# Side-chain chemistry at an antibody interface with ribosomal protein bL17

A charged protein surface is a difficult thing to bind: its side chains are already well solvated, and a partner must repay the cost of displacing that water. The largely helical site considered here, on large ribosomal subunit protein bL17 from the Terrabacteria group, also sets glutamates beside lysines and arginines, so a charge that attracts one residue may repel the next.

The target sequence is: MRHQKARHLLGKPADQRKALLRSLTTELLRHEKITTTEARAKAVQSWAEKMVTLAKRGDLHARRQAAAYILDPEVVKKLFNETVTRFTERTGGYTQIVKIAPRMGDGAPMAVIQLL

The starting antibody Fv is: VH: QVQLVQSGAEVKKPGSSVKVSCKASGYTSDKRFISWVRQAPGQGLEWMGRISTKYGFTNYAQKFQGRVTITADKSTSTAYMELSSLRSEDTAVYYCAREKRSERYSYAMAYWGQGTTVTVSS VL: QSVLTQPPSASGTPGQRVTISCSGSSSNDGLDDVNWYQQLPGTAPKLLIYDDNKRPRGVPDRFSGSKSGTSASLAISGLQSEDEADYYCAAWDFSLRAWVFGGGIKLTVL

Predicted structure:
């Protein structure tokens, strides 16, 4: 017996993964530091650095691209008005991942990801 | 409560440089930037640049890029603006201003120094 | 766009309401997060309005800001003789990473 609930209520796995990454990337840019699994931290790192690169470009098209991904307009504003200004002279390397103790229960590898 | 005190008036010759200081006092929980703004006689306000007091990086208005240097000394809570290759049109009042961040991640120049008059004449 | 345009002057009489304007865009996405500064003769500018319409502590509520599209306005109700000053709008241009000031408007109280 298949639980149609699991298949329909959760949606497609790729869609769920994309929604989670957008949420985590938005929260990283908001709080500048989050704790998550190591795998999610690496995926979020890629997206967060793309968002900083858009803010460094700074034109309207870049802002619209960032706004299409980031879930909160005030986080977009923070990124373009505040966060980008500390990375003006860098080319990449805007985030750091630090491994921490595995999660109790399932032993998942955990990490802290933060903006530099 | 927050006070910005600037160095005194200066008279300079063309081709020289001027360095204006801006000493901050008082508590502010959200200080991120010190901006420099000038005003030539009878003219409007002109933003020159700013420095992040937390991270030390700067942004300069395109007009002043290459002639302006903004620095800060955390130990004395003092920012400096140096303008080089002075010309008569650089005669102005120079203000420092501390920017304050709103909860919506916008900024405003909330606290201003008294101004420093710089006169460039031969 | 990095230009904010203000009329050069405005006037009003004591007790009246005056509205002064600012138009243009600090970016191609319109005018946002507008600040207003008052400069009394011979003094440093003072922040009157931030975030389009918010007043810092100590600014009377007869000063109000508003925004519509690419225009911003400062309204002064109950005009007083000490309101005679220059008024500047300003916004951050995220493309230029620079503050942009309007040219200023001289308000005369008749």
């Amino acid at each position: 017996m298949r639980h149609q609930k699991a298949r329909h209520l959760l949606g497609k796995p790729a869609d769920q993964r994309k929604a989670l990454l957008r949420s985590l990337t938005t929260e990283l840019l908001r709080h500048e530091k989050i704790t998550t699994t190591e795998a999610r931290a690496k995926a979020v790192q890629s997206w967060a650095e793309k968002m900083v690169t858009l803010a460094k470009r700074g034109d309207l098209h870049a802002r619209r691209q960032a706004a299409a991904y980031i879930l909160d307009p005030e986080v977009v504003k923070k990124l373009f008005n505040e966060t980008v200004t500390r990375f003006t002279e860098r080319t990449g390397g805007y985030t750091q991942i630090v491994k921490i103790a595995p999660r109790m229960g399932d032993g998942a590898p955990m990490a802290v990801i933060q903006l530099l | 409560q927050v006070q910005l005190v600037q160095s005194g008036a200066e008279v300079k010759k063309p081709g020289s440089s001027v360095k204006v200081s801006c000493k901050a006092s008082g508590y502010t929980s959200d200080k991120r930037f010190i901006s420099w703004v000038r005003q030539a006689p009878g003219q409007g306000l002109e933003w020159m640049g700013r420095i992040s007091t937390k991270y030390g990086f700067t942004n300069y208005a395109q007009k002043f890029q290459g002639r302006v240097t903004i620095t800060a000394d955390k130990s004395t809570s003092t920012a400096y603006m140096e303008l080089s290759s002075l010309r008569s049109e650089d005669t102005a009042v120079y203000y420092c201003a501390r920017e304050k961040r709103s909860e919506r991640y916008s900024y405003a120049m909330a606290y201003w120094g008294q101004g420093t008059t710089v006169t460039v004449s031969s | 766009q990095s230009v904010l345009t203000q009329p050069p002057s405005a006037s009003g009489t004591p007790g009246q309401r005056v509205t002064i304007s600012c138009s243009g865009s600090s970016s191609n996405d319109g005018l946002d997060d507008v600040n207003w500064y008052q400069q009394l003769p011979g003094t440093a500018p003072k922040l009157l309005i931030y975030d389009d319409n918010k007043r810092p502590r100590g600014v009377p509520d007869r000063f109000s800001g508003s925004k519509s599209g690419t225009s911003a306005s400062l309204a002064i109700s109950g005009l007083q003789s000490e309101d005679e000053a220059d008024y500047y709008c300003a916004a951050w241009d995220f493309s230029l990473r620079a503050w942009v000031f309007g040219g200023g408007i001289k308000l005369t109280v008749l």

All structures and outcomes described here are computed predictions about the interface, not measurements. Numbering is sequential along each chain. Binder residues are marked heavy or light, and unmarked residues belong to the target. Each trial makes one or more swaps in the parent sequence, the best design up to that point.

## The heavy-chain loops and their light-chain neighbours

In trial 1, the predicted change in binding for heavy R50G, Y55F and S106T is a large decrease. In the parent sequence, heavy Y55 in CDR-H2 lies against R86 and hydrogen-bonds to it, while heavy R50 and heavy S106 only graze the helix around N81. Phenylalanine lacks the tyrosine hydroxyl and glycine may loosen the loop, but the variant cannot be placed reliably, leaving the cause open.

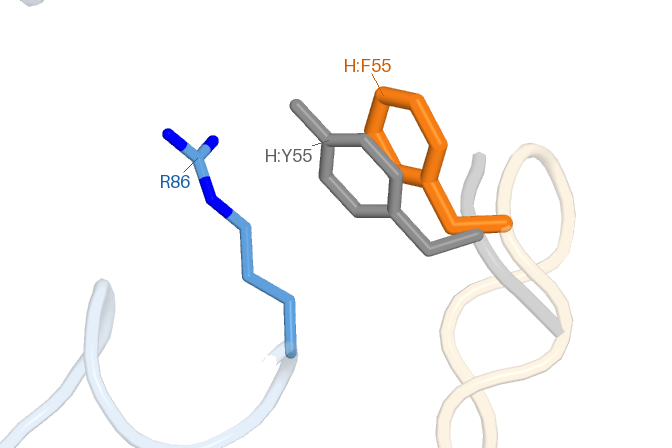
Heavy Y55F is overlaid on the parent pose near target R86, with the old side chain gray, the new one orange and the target blue. In every panel, a dashed line is a polar contact in that particular model; the text counts only contacts that most of the models share.

The verdict on trial 2, heavy S106R, is reduced predicted binding. Where the CDR-H3 serine brushes K77 and N81, arginine forms a salt bridge with E74 but also presses against the positive K77. That repulsion may outweigh the new pairing, although CDR-H2 also loses contacts with R86.

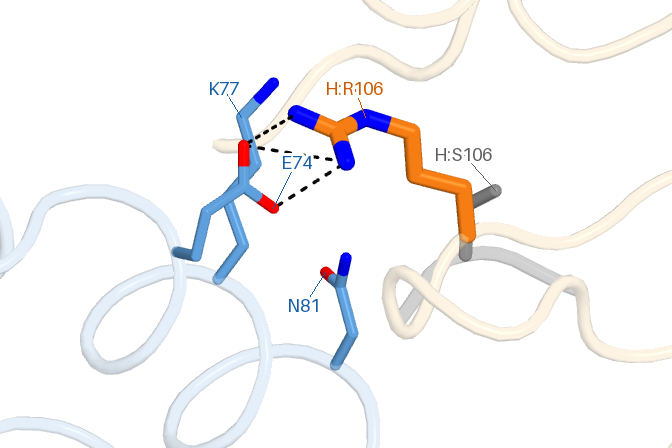
Heavy S106R is shown with target E74, K77 and N81.

After heavy Y105N and Y107V in trial 3, the modelled affinity is lower. Heavy Y105 rests on E74 and K78 and makes a backbone hydrogen bond with N81; asparagine keeps the K78 contact and bonds to the E74 backbone. Heavy Y107 packs against E82 and hydrogen-bonds to it, whereas valine scarcely reaches N81. Lost aromatic surface is a plausible cause, but neither swap is isolated.

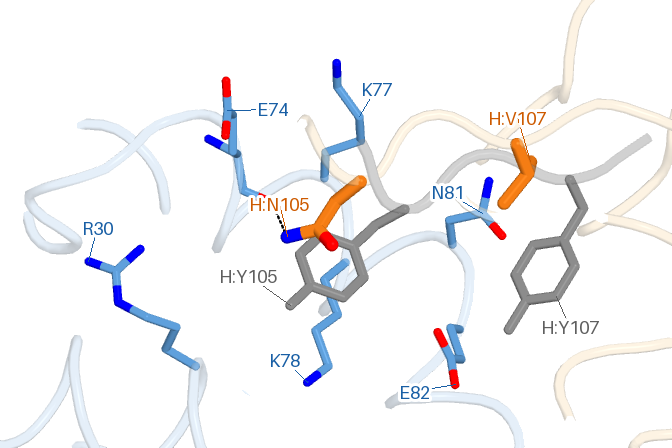
Heavy Y105N and Y107V are shown with target E74, K78, N81 and E82.

With the parent sequence as the baseline, trial 4, heavy R32K and R50Y with light S95N, lowers predicted affinity. Heavy K32 preserves the salt bridge to E82, but heavy Y50 finds no stable partner where arginine skims N81 and T85. Light N95 gives up the serine's hydrogen bond to the G58 backbone and only brushes L60. Any of these swaps could contribute.

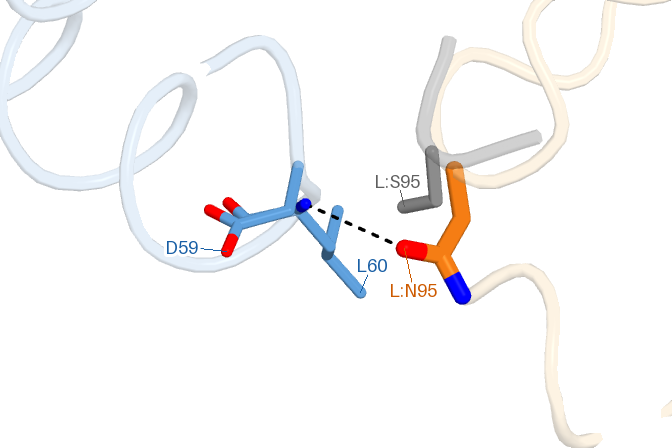
Light S95N is shown near target D59 and L60, with the old binder overlaid on the new pose.

## The light-chain side and CDR-H1

For light N28D in trial 5, the computed change in binding is a decrease. The CDR-L1 asparagine has no persistent contact, while aspartate meets L60 and forms a salt bridge with R64. These local gains do not explain the result. The cost may lie elsewhere, since CDR-H2 loses contacts with R86 and heavy Y107 no longer packs against E82.

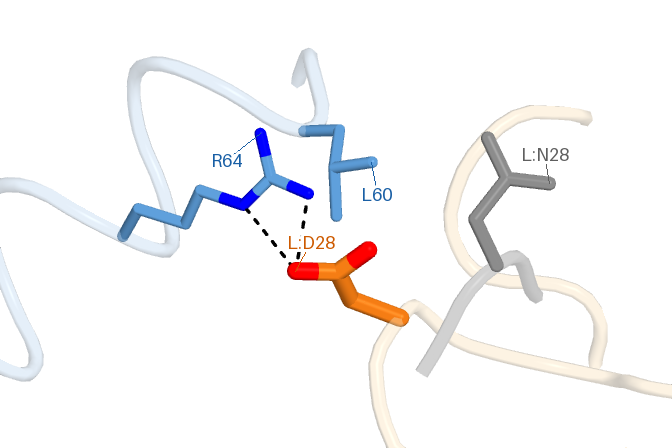
Light N28D is shown near target L60 and R64, with the old binder overlaid on the new pose.

The verdict on trial 6, heavy F33P with light R97F, is greatly reduced predicted binding. Light R97 hydrogen-bonds to the backbone of A55 and K56, which a phenyl ring cannot do. Heavy F33 only grazes T85, but proline could distort CDR-H1. With no dependable model of the complex, both explanations remain inferences.

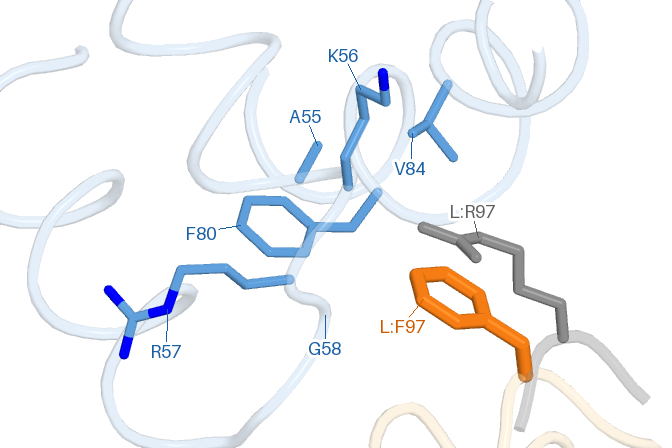
Light R97F is shown with target A55, K56, F80 and V84.

After light F94Q and R97E in trial 7, the expected affinity is far lower. In the parent sequence, light F94 sits against G58, R63 and F80, near the backbone bonds of light R97. Glutamine removes the ring, and glutamate cannot donate hydrogen bonds to carbonyls. The binding geometry is again uncertain. Both trials that replace light R97 fare badly, though neither changes it alone.

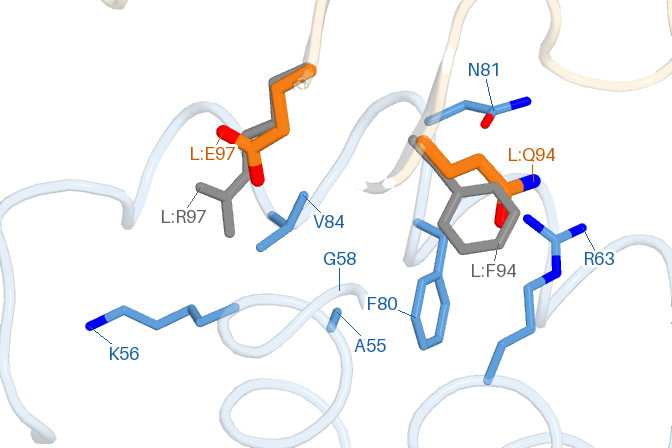
Light F94Q and R97E are overlaid on the parent pose near target A55, K56, G58, R63 and F80.

Against the parent sequence, heavy R32Y in trial 8 keeps predicted affinity near baseline. The arginine's salt bridge with E82 disappears, and tyrosine makes no lasting contact in its place. This ion pair seems to add little, perhaps because E82 has other partners. The starting design remains the parent sequence.

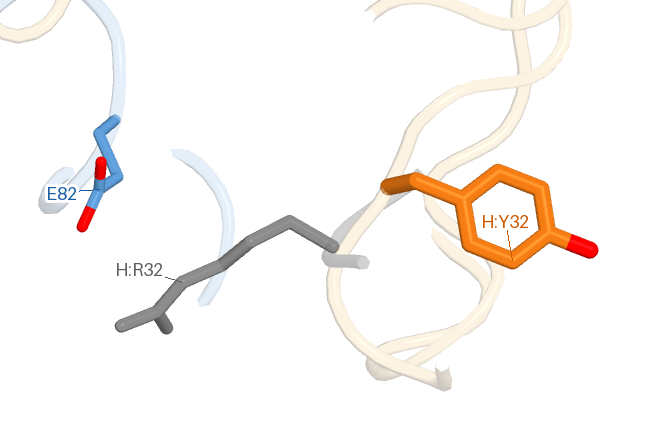
Heavy R32Y is shown with target E82.

## Along the helix from E74 to R86

In trial 9, the predicted change in binding for heavy R104S with light L31G is an increase. Heavy R104 pairs with E74 but lies close to K77; serine still touches E74, without the salt bridge or the repulsion. Light G31 brushes R63, where leucine has no steady contact. Elsewhere, heavy R50 gains a hydrogen bond to N81 and heavy F33 settles against E82, while heavy R101 loses its bridge to E82. Relief of repulsion is plausible, but the swaps cannot be separated. Both are carried forward.

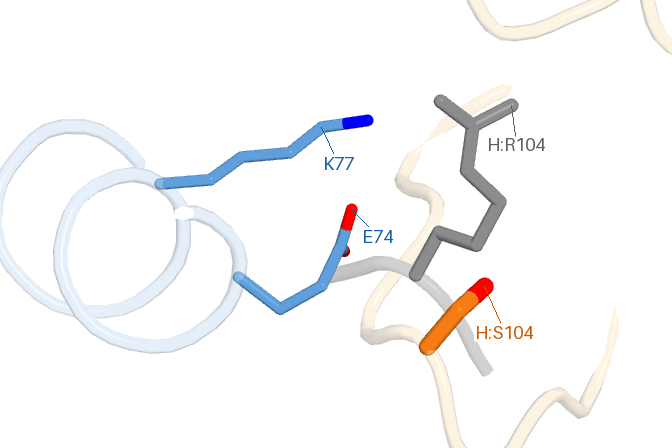
Heavy R104S is shown with target E74 and K77.

The verdict on trial 10, heavy Y105G and Y107T with light D32N, is weaker modelled binding. Glycine gives up packing against E74 and K78 and a hydrogen bond to the R30 backbone. Heavy Y107 now spans K77, K78, N81 and E82, whereas threonine offers only a hydrogen bond to N81. Light position 32 grazes R63 either way, so the missing rings are the likelier cause.

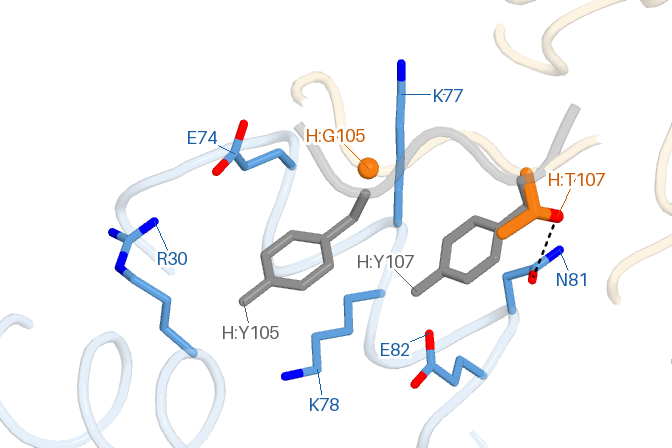
Heavy Y105G and Y107T are shown with target R30, E74, K77, K78, N81 and E82.

After heavy F57A in trial 11, the predicted affinity is higher. Phenylalanine leans on R86, whereas alanine fits against both T85 and R86. The smaller side chain may let CDR-H2 sit more comfortably on the helix. Light R97 also gains contact with V84, and the improvement comes despite loss of the hydrogen bond between heavy Y55 and R86. The swap joins the parent sequence.

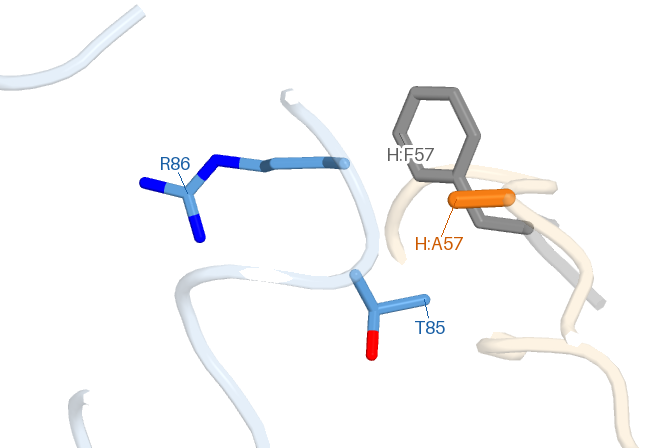
Heavy F57A is shown with target T85 and R86.

Relative to this parent sequence, heavy Y105G in trial 12 lowers computed affinity. Tyrosine lies on E74 and K78, which glycine hardly reaches. Heavy Y107 also loses its packing with K77 and K78, and light D51 its salt bridge with K77. A new bridge from heavy R101 to E74 apparently fails to compensate.

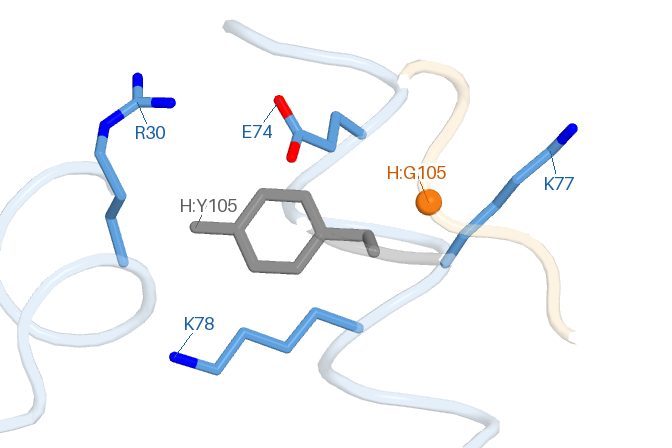
Heavy Y105G is shown with target R30, E74, K77 and K78.

## CDR-H3 together with the light-chain loops

For heavy Y107I with light D29I in trial 13, the expected change in binding is a decrease. Of the tyrosine's broad footprint, including its hydrogen bond to E82, heavy I107 retains only packing with N81. Light I29 loses the aspartate's contact with L60 and its salt bridge with R63. The binder also shifts on the target, so the loss is hard to assign.

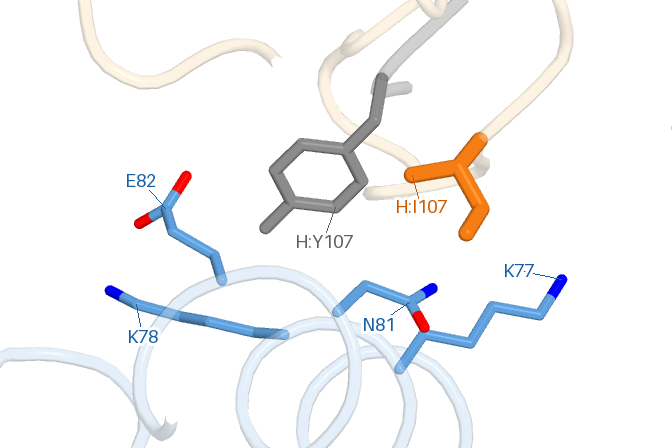
Heavy Y107I is shown with target K77, K78, N81 and E82.

The verdict on trial 14, heavy Y105G with light F94Y and S95P, is improved predicted binding. Light Y94 keeps a ring against R63 and F80, and light P95 rests on G58, which serine only skims. Heavy G105 again makes little contact, but heavy R101 now reaches K78 and the E74 backbone. Because the glycine swap alone is unfavorable, the light-chain pair probably supplies the gain, perhaps by stiffening CDR-L3. All three swaps are kept.

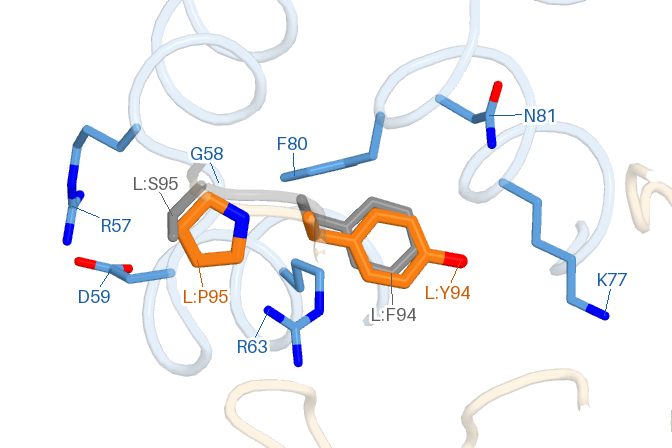
Light F94Y and S95P are shown with target G58, R63 and F80.

After heavy Y107I with light P95S in trial 15, the modelled affinity is about the same. Isoleucine again holds only N81, while serine exchanges proline's packing for a hydrogen bond to the G58 backbone. New contacts with T85 from heavy F33, heavy R50 and heavy N59 may offset the losses. Neither replaced residue appears indispensable here, and the parent sequence stands.

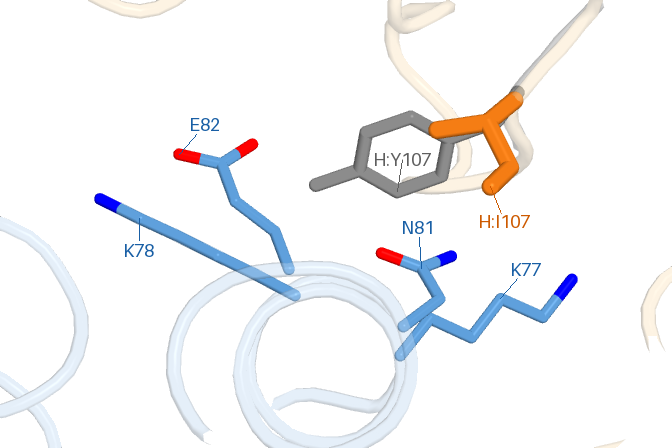
Heavy Y107I is shown beside target K77, K78, N81 and E82.

## The interface as a whole

The best design is that of trial 14, predicted to bind far better than the start. It carries heavy F57A, R104S and Y105G, and light L31G, F94Y and S95P.

Its sequence is: VH: QVQLVQSGAEVKKPGSSVKVSCKASGYTSDKRFISWVRQAPGQGLEWMGRISTKYGATNYAQKFQGRVTITADKSTSTAYMELSSLRSEDTAVYYCAREKRSESGSYAMAYWGQGTTVTVSS VL: QSVLTQPPSASGTPGQRVTISCSGSSSNDGGDDVNWYQQLPGTAPKLLIYDDNKRPRGVPDRFSGSKSGTSASLAISGLQSEDEADYYCAAWDYPLRAWVFGGGIKLTVL

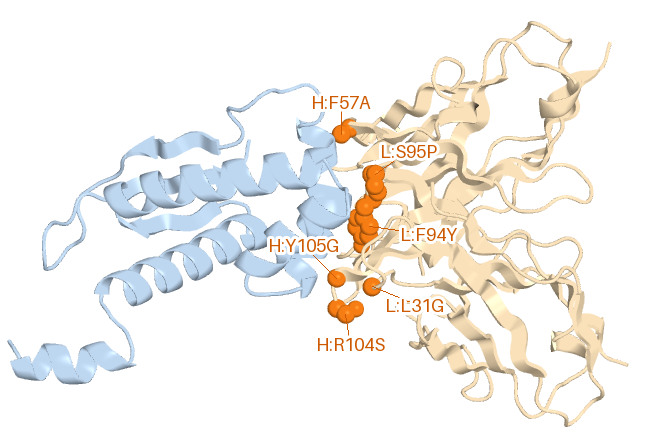
The final complex is shown with the target pale blue, the binder pale orange and side chains that differ from the start as orange spheres.

On the light chain, the predictions favor an aromatic ring at position 94 against R63 and F80, and arginine at 97 to bond with the K56 backbone. Proline or serine suits light 95 beside G58. Aspartates complement the basic residues, with light D29 facing R63, and light D33 and light D51 facing K77.

On the heavy chain, they favor a small side chain at 57 against T85 and R86, with heavy R50 retained at N81 and heavy Y55 at R86. Tyrosine at heavy 107 covers the helix most broadly, although isoleucine is tolerated in one combination. Heavy 105 gives up its ring profitably only alongside the CDR-L3 swaps, and heavy 32 can do without its charge.

The predictions disfavor arginine at heavy 106, and possibly at heavy 104, where reaching E74 also means approaching K77; small neutral serine suits both positions. They also caution against combinations that put glycine at heavy 50 or proline at heavy 33, and against counting any new salt bridge as a gain before examining the rest of the interface.